Designing a Binder Against Inorganic Pyrophosphatase, One Trial at a Time

The target is inorganic pyrophosphatase, the enzyme that splits pyrophosphate into two phosphates; the chain used here may be only one domain of it. The binder is a minibinder of 71 residues, built mostly of helices. Everything said here about structure and binding was computed, and none of it was measured.

Target sequence: MAAYDAIIEIPKGSHNKYEVDHETGRVFLDRVLFTSFVYPTDYGFFENTLGLDGDPVDVLVLLEYPLFPGVGVSVRPVAVFNMTDDGGSDAKVIAVPAKDPRWAHIQDIDDIPESTRKEIEHFFEHYKDLEPGKWVKTEGWQNAAAAEQIVLDGIEKLKVEGH
Starting binder sequence: SEELLREADRVAANPYLDKKETRRGLYRIWREAIERGLADEESLARNIREFRRHGGSERVVELMRREFRRQ

This is the structural model for those sequences.
């Protein structure tokens, strides 16, 4: 229902794991993926949020064409992909462009093609397989209401604890 | 305690973690220390220093300080 601003860090199709510095907005290369895999969607974070892991809330944005690192986009949450990795529990919100009618048919998890969900699952389950000491266990999906609640909680947590 | 501090040292020194992975690890360890009442002034200062070094935001640094004061 509501739209939220996300900042893209890693474009769909990238082997490069970019990060936007939260203080300066500068884009850095964190590392190149060890596998031949590429990011299956644009990946970034919701502005002005604090997730349970101490970073902004993560987002995967379904787009036909990749955005540059650092680009802001207005998005609408539609699902959550849950996983646990070597750093703990991790939730990734799936979102679509809020103002693009070509994505209006995606309102909730069941509207996301099964092949898209499986590609996302497969990528995160395996993308660290060649990295020493790293692992991922996928833990399933939640609906759009849960996704929006994660974003809202992240916004609220930052307001209360930020000042 | 000493076990949590050693774990934080291992996270901060691990050359195979990217900045985000390092920040997540440091934050998780800090949260555990706070929840268990094991944080002290020195461990706070050390964790903040490493968190900043790995691109941590000042908003989260202030959160860490506030949580410590409430411990």
């Amino acid at each position: 229902m509501a739209a939220y601003d996300a900042i893209i860090e890693i474009p769909k199709g990238s082997h490069n794991k970019y990060e936007v510095d939260h203080e300066t907005g500068r884009v850095f290369l964190d590392r190149v993926l060890f596998t031949s895999f590429v990011y299956p969607t644009d990946y970034g974070f919701f502005e002005n949020t604090l997730g349970l892991d101490g970073d902004p809330v993560d987002v995967l944005v379904l787009l036909e064409y990749p955005l540059f690192p650092g680009v802001g986009v207005s998005v609408r949450p539609v699902a959550v992909f849950n996983m646990t990795d070597d750093g703990g529990s991790d939730a990734k919100v799936i979102a679509v462009p809020a103002k693009d009618p070509r994505w209006a048919h995606i309102q909730d998890i069941d509207d996301i093609p099964e092949s898209t969900r499986k590609e996302i699952e497969h990528f995160f389950e395996h993308y660290k397989d060649l990295e020493p000491g790293k692992w991922v266990k996928t833990e399933g999906w939640q609906n759009a209401a849960a996704a929006e609640q994660i974003v809202l909680d992240g916004i609220e947590k930052l307001k209360v604890e930020g000042h | 305690s000493e076990e949590l501090l050693r774990e934080a040292d291992r996270v901060a020194a691990n050359p195979y973690l990217d900045k985000k992975e390092t920040r997540r690890g440091l934050y998780r360890i800090w949260r555990e220390a706070i929840e268990r009442g094991l944080a002290d002034e020195e461990s706070l200062a050390r964790n903040i220093r490493e968190f900043r070094r790995h691109g941590g935001s000042e908003r989260v640094v202030e959160l860490m300080r506030r949580e410590f004061r409430r411990q």

The site on the target is crowded with charge. Acidic residues dominate, among them Glu19, Asp30, Asp53, Asp55, Asp58, Asp85, Asp90 and Glu161, but basic ones such as Arg31, Lys128 and Lys134 sit among them. Greasy surface is scarce, with Phe34, Leu50 and Leu52 as examples. The starting binder met this site largely with helix 2, whose Lys20, Arg23 and Arg24 faced target acids while Glu21 faced target bases. Each trial below changed two binder residues and was compared with the reference, meaning the best design so far.

Trial 1. The mutations were R23K and R28H, both on helix 2. In the presence of R23K and R28H, predicted binding to the target appeared greatly diminished, so the reference stayed as it was. Arg23 had formed salt bridges with the target's Glu19 and Asp55, while Arg28 only brushed Gly87. With both changed, the model no longer gave a trustworthy pose. Lysine keeps the positive charge but has fewer hydrogen-bonding groups than arginine, which may matter here, though the pair cannot be separated.

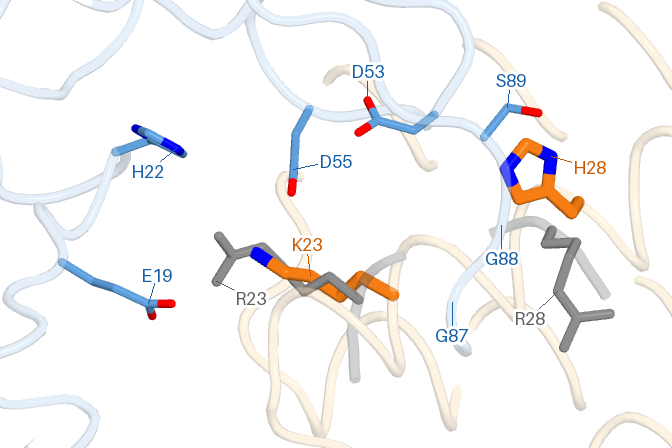
Close-up of R23K and R28H, with the old side chains in gray, the new ones in orange and target residues, including Glu19, Asp55 and Gly87, in blue. Only one of the repeated predictions is pictured each time, with dashes for its possible hydrogen bonds; the text counts only contacts that most of the models share.

Trial 2. The mutations were K19L, at the start of helix 2, and S57M, on helix 4. Introduce K19L and S57M and what you got was a predicted improvement in binding; both were carried into the new reference. Lys19 had made only slight contact with the target's Glu19 and Asp30. Leu19 packed against both, and its backbone hydrogen-bonded to Asp30. Met57 found no lasting contact. The whole pose also moved: the backbones of Pro15 and Leu17 now bonded to the target's Arg31, while Asp18 and Glu21 lost their salt bridges to it. The gain may owe as much to this shift as to either side chain.

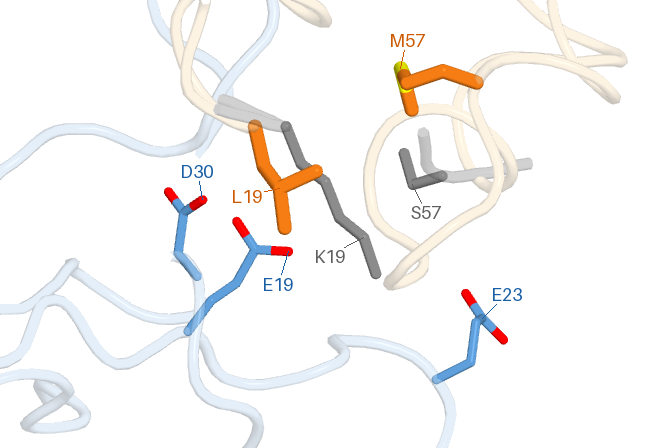
Close-up of K19L and S57M, with the target's Glu19, Glu23 and Asp30.

Trial 3. The mutations were L17F, in the loop before helix 2, and R52K, on helix 3. The consequence of L17F and R52K for complex formation was, by prediction, a heavy loss, and neither was kept. Leu17 had touched the target through its backbone, bonded to Arg31. Arg52 had done more: it packed on His22, paired with it backbone to backbone, and reached the backbone of Thr49 with its side chain. No reliable pose remained afterward. Lysine again preserves charge but offers fewer hydrogen-bonding groups, a possible reason if R52K was to blame.

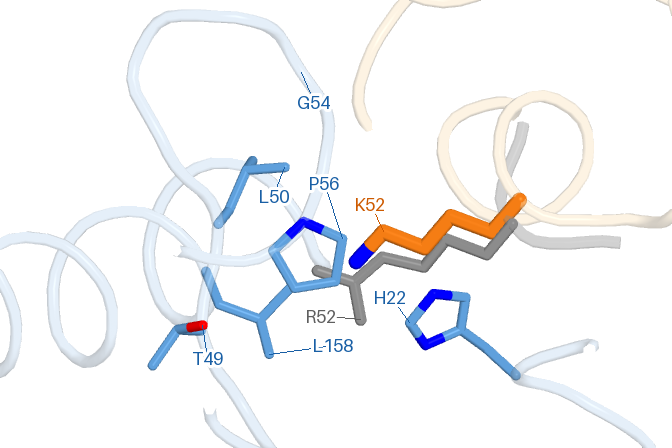
Close-up of R52K, with the target's His22, Thr49 and Pro56 among the residues drawn.

Trial 4. The mutations were P15D, in the loop, and K20N, on helix 2. The binder bearing P15D and K20N was predicted to engage the target far less tightly than the reference did, and the reference stood. Pro15 had contributed a backbone hydrogen bond to the target's Arg31. Lys20 had formed a salt bridge with Asp58, packed on Asp55 and hydrogen-bonded to Tyr43, despite having the target's Lys92 nearby. The predicted pose became unreliable. Asparagine carries no charge, so it could not replace lysine's attraction to those acids, which is a plausible part of the loss.

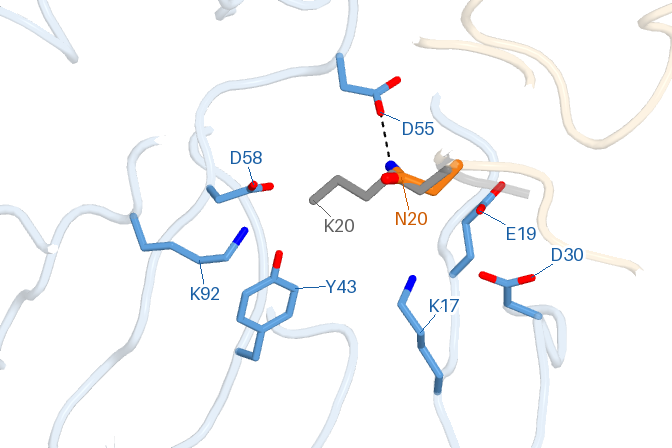
Close-up of K20N, with the target's Tyr43, Asp55, Asp58 and Lys92 among the residues drawn.

Trial 5. The mutations were R31Q, on helix 2, and A45D, on helix 3. R31Q and A45D, compared with the reference, were predicted to preserve affinity for the target, and they were not adopted. The binder's Arg31 had held a salt bridge with the target's Glu161; Gln31 merely grazed Leu52. Ala45 had lain lightly against Glu161 and Gly162, whereas Asp45 packed on Glu161 in spite of their matching negative charges. The salt bridge at position 31 therefore seems dispensable, unless something in the other change made up for it.

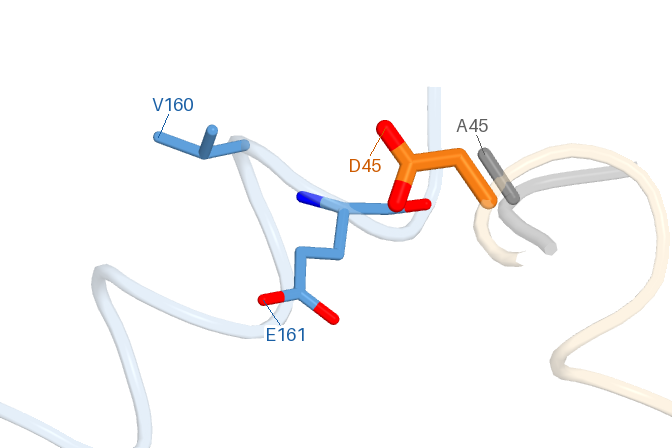
Close-up of A45D, with the target's Val160 and Glu161.

Trial 6. The mutations were R24W, on helix 2, and R53M, in the loop after helix 3. My guess, from the predictions, is that R24W and R53M together weakened binding severely; the reference was unchanged. Arg24 had packed on the target's Asp53 and Gly87 and formed salt bridges with Asp85 and Asp90, while Arg53 packed on Glu23. The model could not place the altered binder with confidence. Tryptophan is large but uncharged, so it cannot form those salt bridges, a likely handicap in so acidic a pocket.

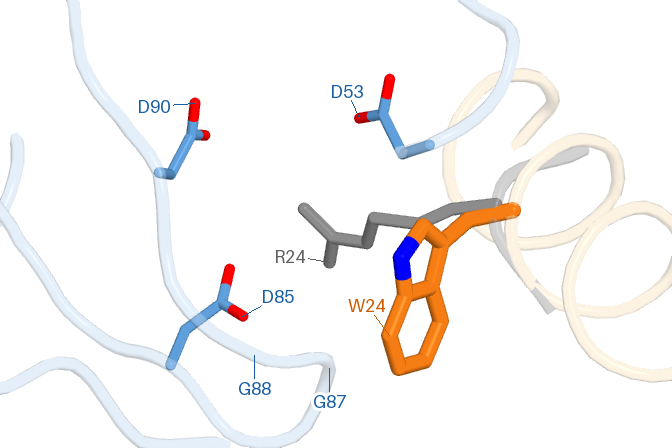
Close-up of R24W, with the target's Asp53, Asp85, Gly87 and Asp90 among the residues drawn.

Trial 7. The mutations were L19K and R31K, both on helix 2. In the presence of L19K and R31K, predicted binding to the target appeared unaffected, and the reference kept Leu19 and Arg31. Lys19 still packed on the target's Glu19 and Asp30 and kept its backbone bond to Asp30. Lys31 kept the salt bridge with Glu161, though the target's Lys157 lay close by. Position 19 thus seemed to accept either a greasy or a positive side chain in this pose, perhaps because lysine's long carbon chain can also pack.

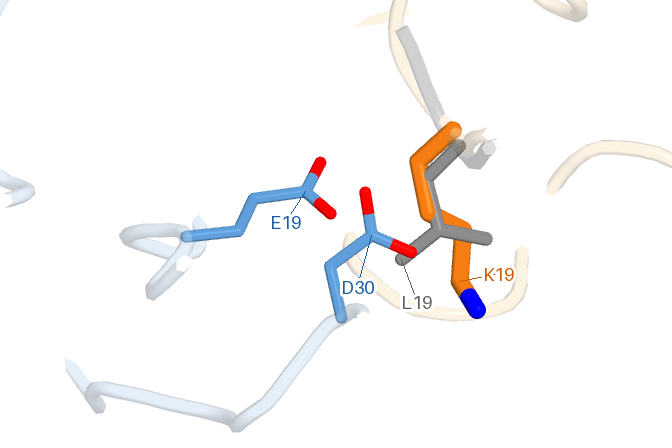
Close-up of L19K, with the target's Glu19 and Asp30.

Trial 8. The mutations were R23D, on helix 2, and R49A, on helix 3. Introduce R23D and R49A and what you got was a steep predicted decline in binding, so neither went forward. Arg23 had bridged the target's Glu19 and Asp55, and Arg49 had packed on and paired with Glu23. No dependable pose was found for the variant. Aspartate would put a negative charge beside two others, and repulsion there probably contributed, although the loss of Arg49 may have as well.

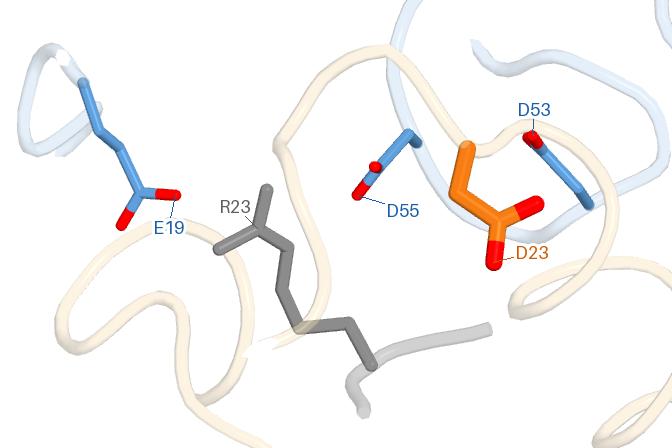
Close-up of R23D, with the variant laid onto the earlier design's pose beside the target's Glu19, Asp53 and Asp55.

Trial 9. The mutations were A45I and R52V, both on helix 3. The consequence of A45I and R52V for complex formation was, by prediction, a large loss, and the reference remained. Ile45 actually packed more fully than alanine had, against the target's Glu161 and His163. Val52 kept the backbone pairing and the packing on His22, but its side chain no longer bonded to the backbone of Thr49. Valine has no polar group with which to make that bond, which may explain some of the damage.

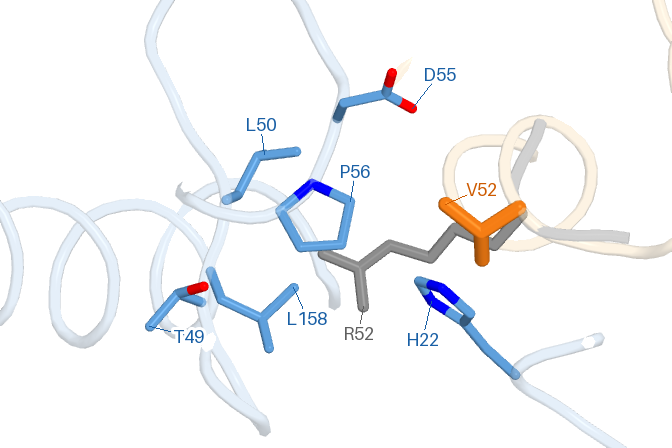
Close-up of R52V, with the target's His22, Thr49 and Pro56 among the residues drawn.

Trial 10. The mutations were R24Y, on helix 2, and R49H, on helix 3. The binder bearing R24Y and R49H was predicted to engage the target far less tightly than the reference did, and both were dropped. Tyr24 still packed on the target's Asp53 and Gly87, and its side chain bonded to the backbone of Gly87. What disappeared were the salt bridges to Asp85 and Asp90. His49 scarcely met Glu23, which Arg49 had gripped. Packing without a positive charge was apparently not enough, though both positions lost a salt bridge.

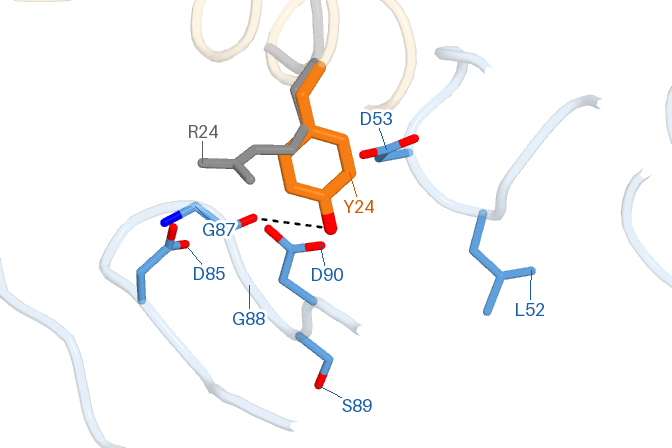
Close-up of R24Y, with the target's Asp53, Asp85, Gly87 and Asp90 among the residues drawn.

Trial 11. The mutations were L17N, in the loop, and L63Y, on helix 4. L17N and L63Y, compared with the reference, were predicted to enhance affinity for the target, and both joined the new reference. Asn17 kept the backbone bond to the target's Arg31 and added a hydrogen bond to Lys134, something leucine's nonpolar side chain cannot do. Tyr63, like Leu63, had no lasting contact. Nearby, the binder's Tyr16 now packed on Phe34 and Glu131, while Ile48 and Arg49 gave up some packing. The new bond is a reasonable partial explanation.

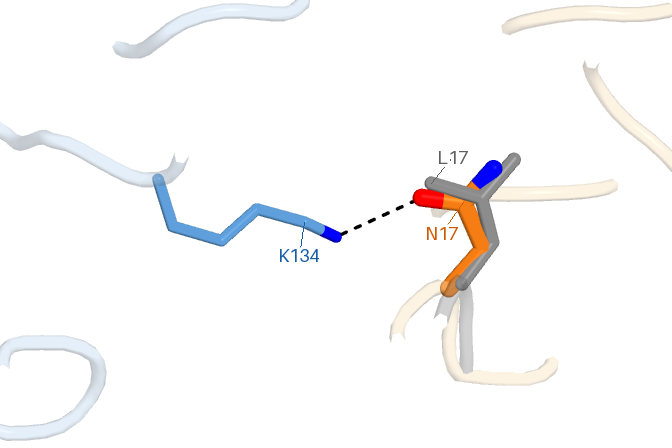
Close-up of L17N, with the target's Lys134.

Trial 12. The mutations were N47I, on helix 3, and E62A, on helix 4. My guess, from the predictions, is that N47I and E62A strengthened binding, and both were carried forward. Neither position touched the target before or after. Elsewhere, Lys20 gained a salt bridge with the target's Asp55 and moved away from Lys92, but lost its hydrogen bond to Tyr43; Ala45 packed on Gly162. These are indirect changes, and the contacts do not really explain the improvement.

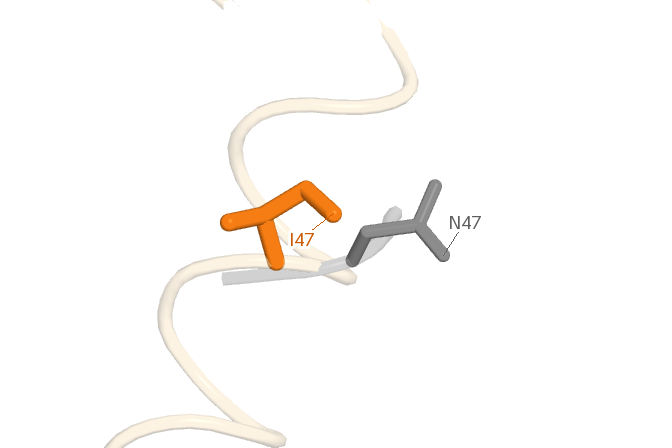
Close-up of N47I, where no target residue is close enough to be drawn.

Trial 13. The mutations were I48V, on helix 3, and R59A, on helix 4. In the presence of I48V and R59A, predicted binding to the target appeared unaffected, and the reference was retained. Ile48 had packed on the target's Leu50 and Glu161; the smaller Val48 kept only Leu50. Arg59 no longer had a lasting contact to lose, although in the starting design it had reached Leu158. Arg28 picked up a bond to the backbone of Gly87, which might have offset the thinner packing.

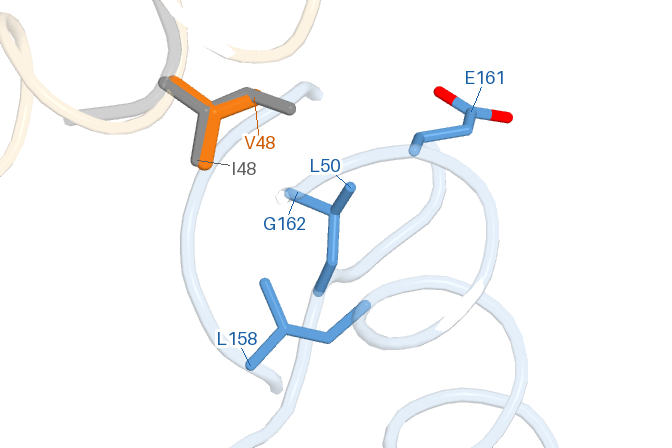
Close-up of I48V, with the target's Leu50, Leu158, Glu161 and Gly162.

Trial 14. The mutations were R23M, on helix 2, and A45Q, on helix 3. Introduce R23M and A45Q and what you got was a clear predicted decline in binding, so the reference held. Met23 lost both salt bridges, to the target's Glu19 and Asp55, and only skimmed Asp55. Gln45 kept alanine's packing on Gly162 and His163 and added a bond to the backbone of His163. Lys20 also lost its salt bridge with Asp55. An uncharged methionine between two acids is the likelier weakness, since Gln45 lost no contact.

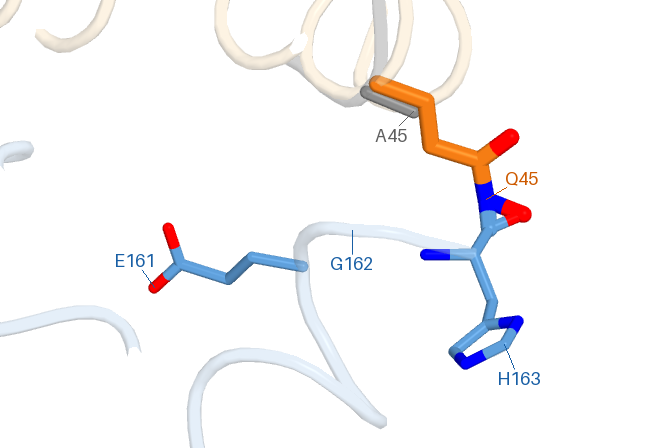
Close-up of A45Q, with the target's Glu161, Gly162 and His163.

Trial 15. The mutations were Y27F, on helix 2, and E58R, on helix 4. The consequence of Y27F and E58R for complex formation was, by prediction, no difference, and neither was adopted. Phe27 kept the packing on the target's Asp53 and Gly54 but, lacking tyrosine's hydroxyl, lost the hydrogen bond to Glu161. Position 58 made no steady contact with either residue. The aromatic ring may therefore matter more at position 27 than the hydrogen bond.

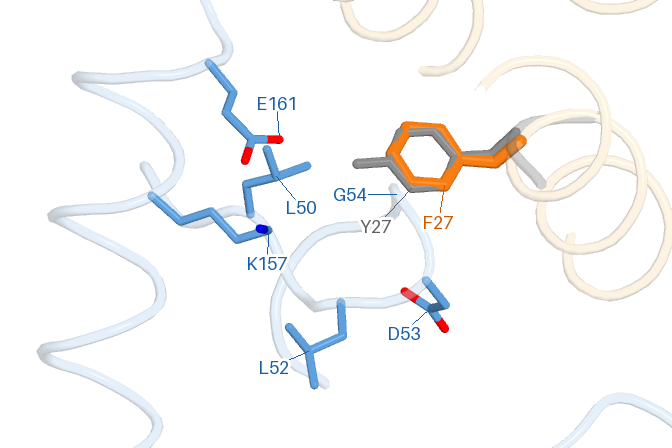
Close-up of Y27F, with the target's Asp53, Gly54 and Glu161 among the residues drawn.

Trial 16. The mutations were E21Y, on helix 2, and A45H, on helix 3. The binder bearing E21Y and A45H was predicted to engage the target far less tightly than the reference did, and the reference survived. Glu21 had formed salt bridges with the target's Lys128 and Lys134, even with Asp86 and Glu131 close by. Ala45 had packed on Gly162 and His163. The variant's pose could not be trusted. Tyrosine lacks the negative charge that paired with the two lysines, a probable but unisolated cause.

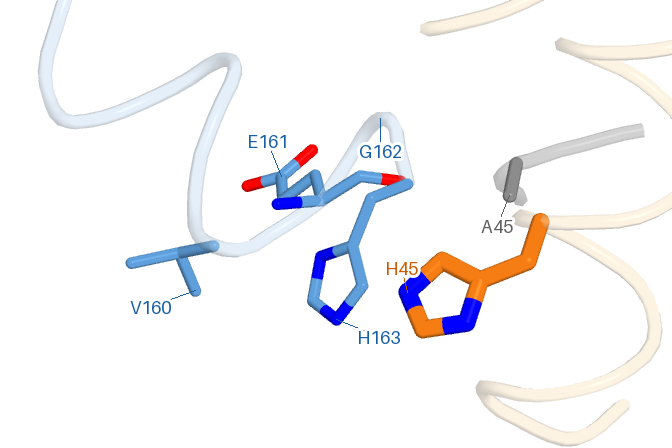
Close-up of A45H, with the variant laid onto the earlier design's pose beside the target's Val160, Glu161, Gly162 and His163.

Trial 17. The mutations were N17L, in the loop, and L19K, on helix 2. N17L and L19K, compared with the reference, were predicted to reduce affinity for the target greatly, and they were rejected. Leu17 lost both the backbone bond to the target's Arg31 and the side-chain bond to Lys134. Lys19 barely met Glu19 and let go of Asp30. The pose shifted, costing Tyr16 its packing on Phe34 and Glu131. Losing asparagine's polar group may have helped unseat the loop, but L19K had been harmless in an earlier background, so the combination may matter.

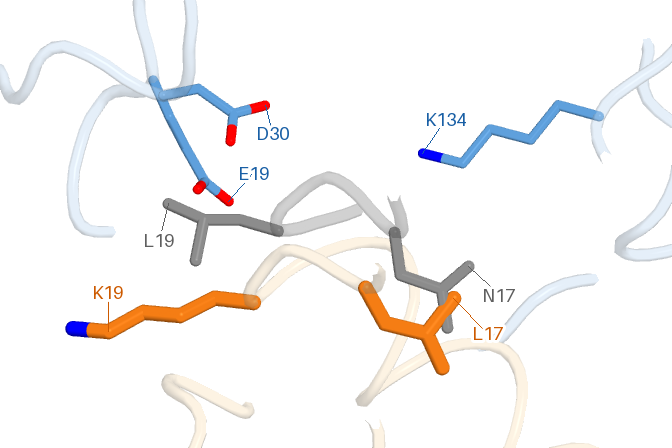
Close-up of N17L and L19K, with the target's Glu19, Asp30 and Lys134.

The best design overall was therefore the one reached in trial 12, carrying K19L, S57M, L17N, L63Y, N47I and E62A. It was predicted to bind far better than the starting binder, with a confidently modelled interface.

Final binder sequence: SEELLREADRVAANPYNDLKETRRGLYRIWREAIERGLADEESLARIIREFRRHGGMERVVAYMRREFRRQ

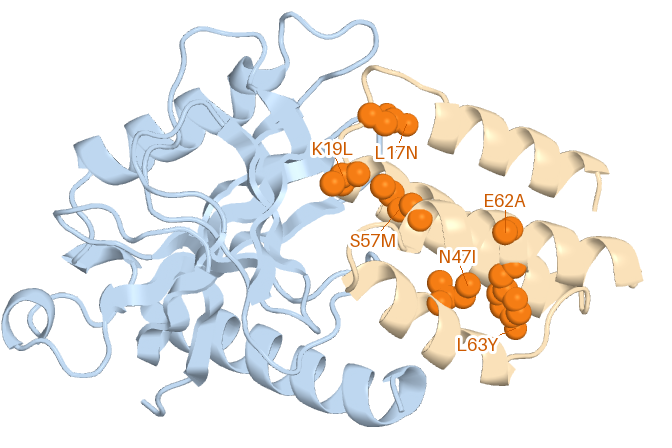
The whole final complex, with the target in pale blue, the binder in pale orange and the side chains that differ from the start shown as orange spheres.

What does this target want from a binder? Above all, the predictions favor charge placed to match its mixed surface. On helix 2, arginine is the favored residue at position 23, facing Glu19 and Asp55: lysine, aspartate and methionine all came with losses, though always alongside a second mutation. Position 24 favors arginine too, facing Asp53 and Asp85, since tryptophan and tyrosine both coincided with large losses. Lys20 suits the acids at Asp53, Asp55 and Asp58, and Glu21 suits Lys128 and Lys134, but each was tested only once, and in company.

The loop before helix 2 favors a small polar residue at position 17, where asparagine can meet Lys134 while its backbone holds Arg31. Position 19 is subtler: leucine packs well on Glu19 and Asp30, and lysine was tolerated in one setting but not in another. On helix 3, Arg52 appears valuable for reaching the backbone of Thr49, as both replacements accompanied large losses.

Other places look more forgiving. An aromatic ring seems sufficient at position 27, valine can probably stand in for isoleucine at 48, and the salt bridge from position 31 to Glu161 seems optional. Position 45 took aspartate without harm, and the losses seen with other residues there may belong to their partners. The gains that came with changes at 47, 57, 62 and 63, none of which touches the target, remain unexplained.

The things to avoid, then, are removing positive charge opposite the acidic cluster, removing negative charge opposite the two lysines, and assuming that good packing will make up for a lost salt bridge.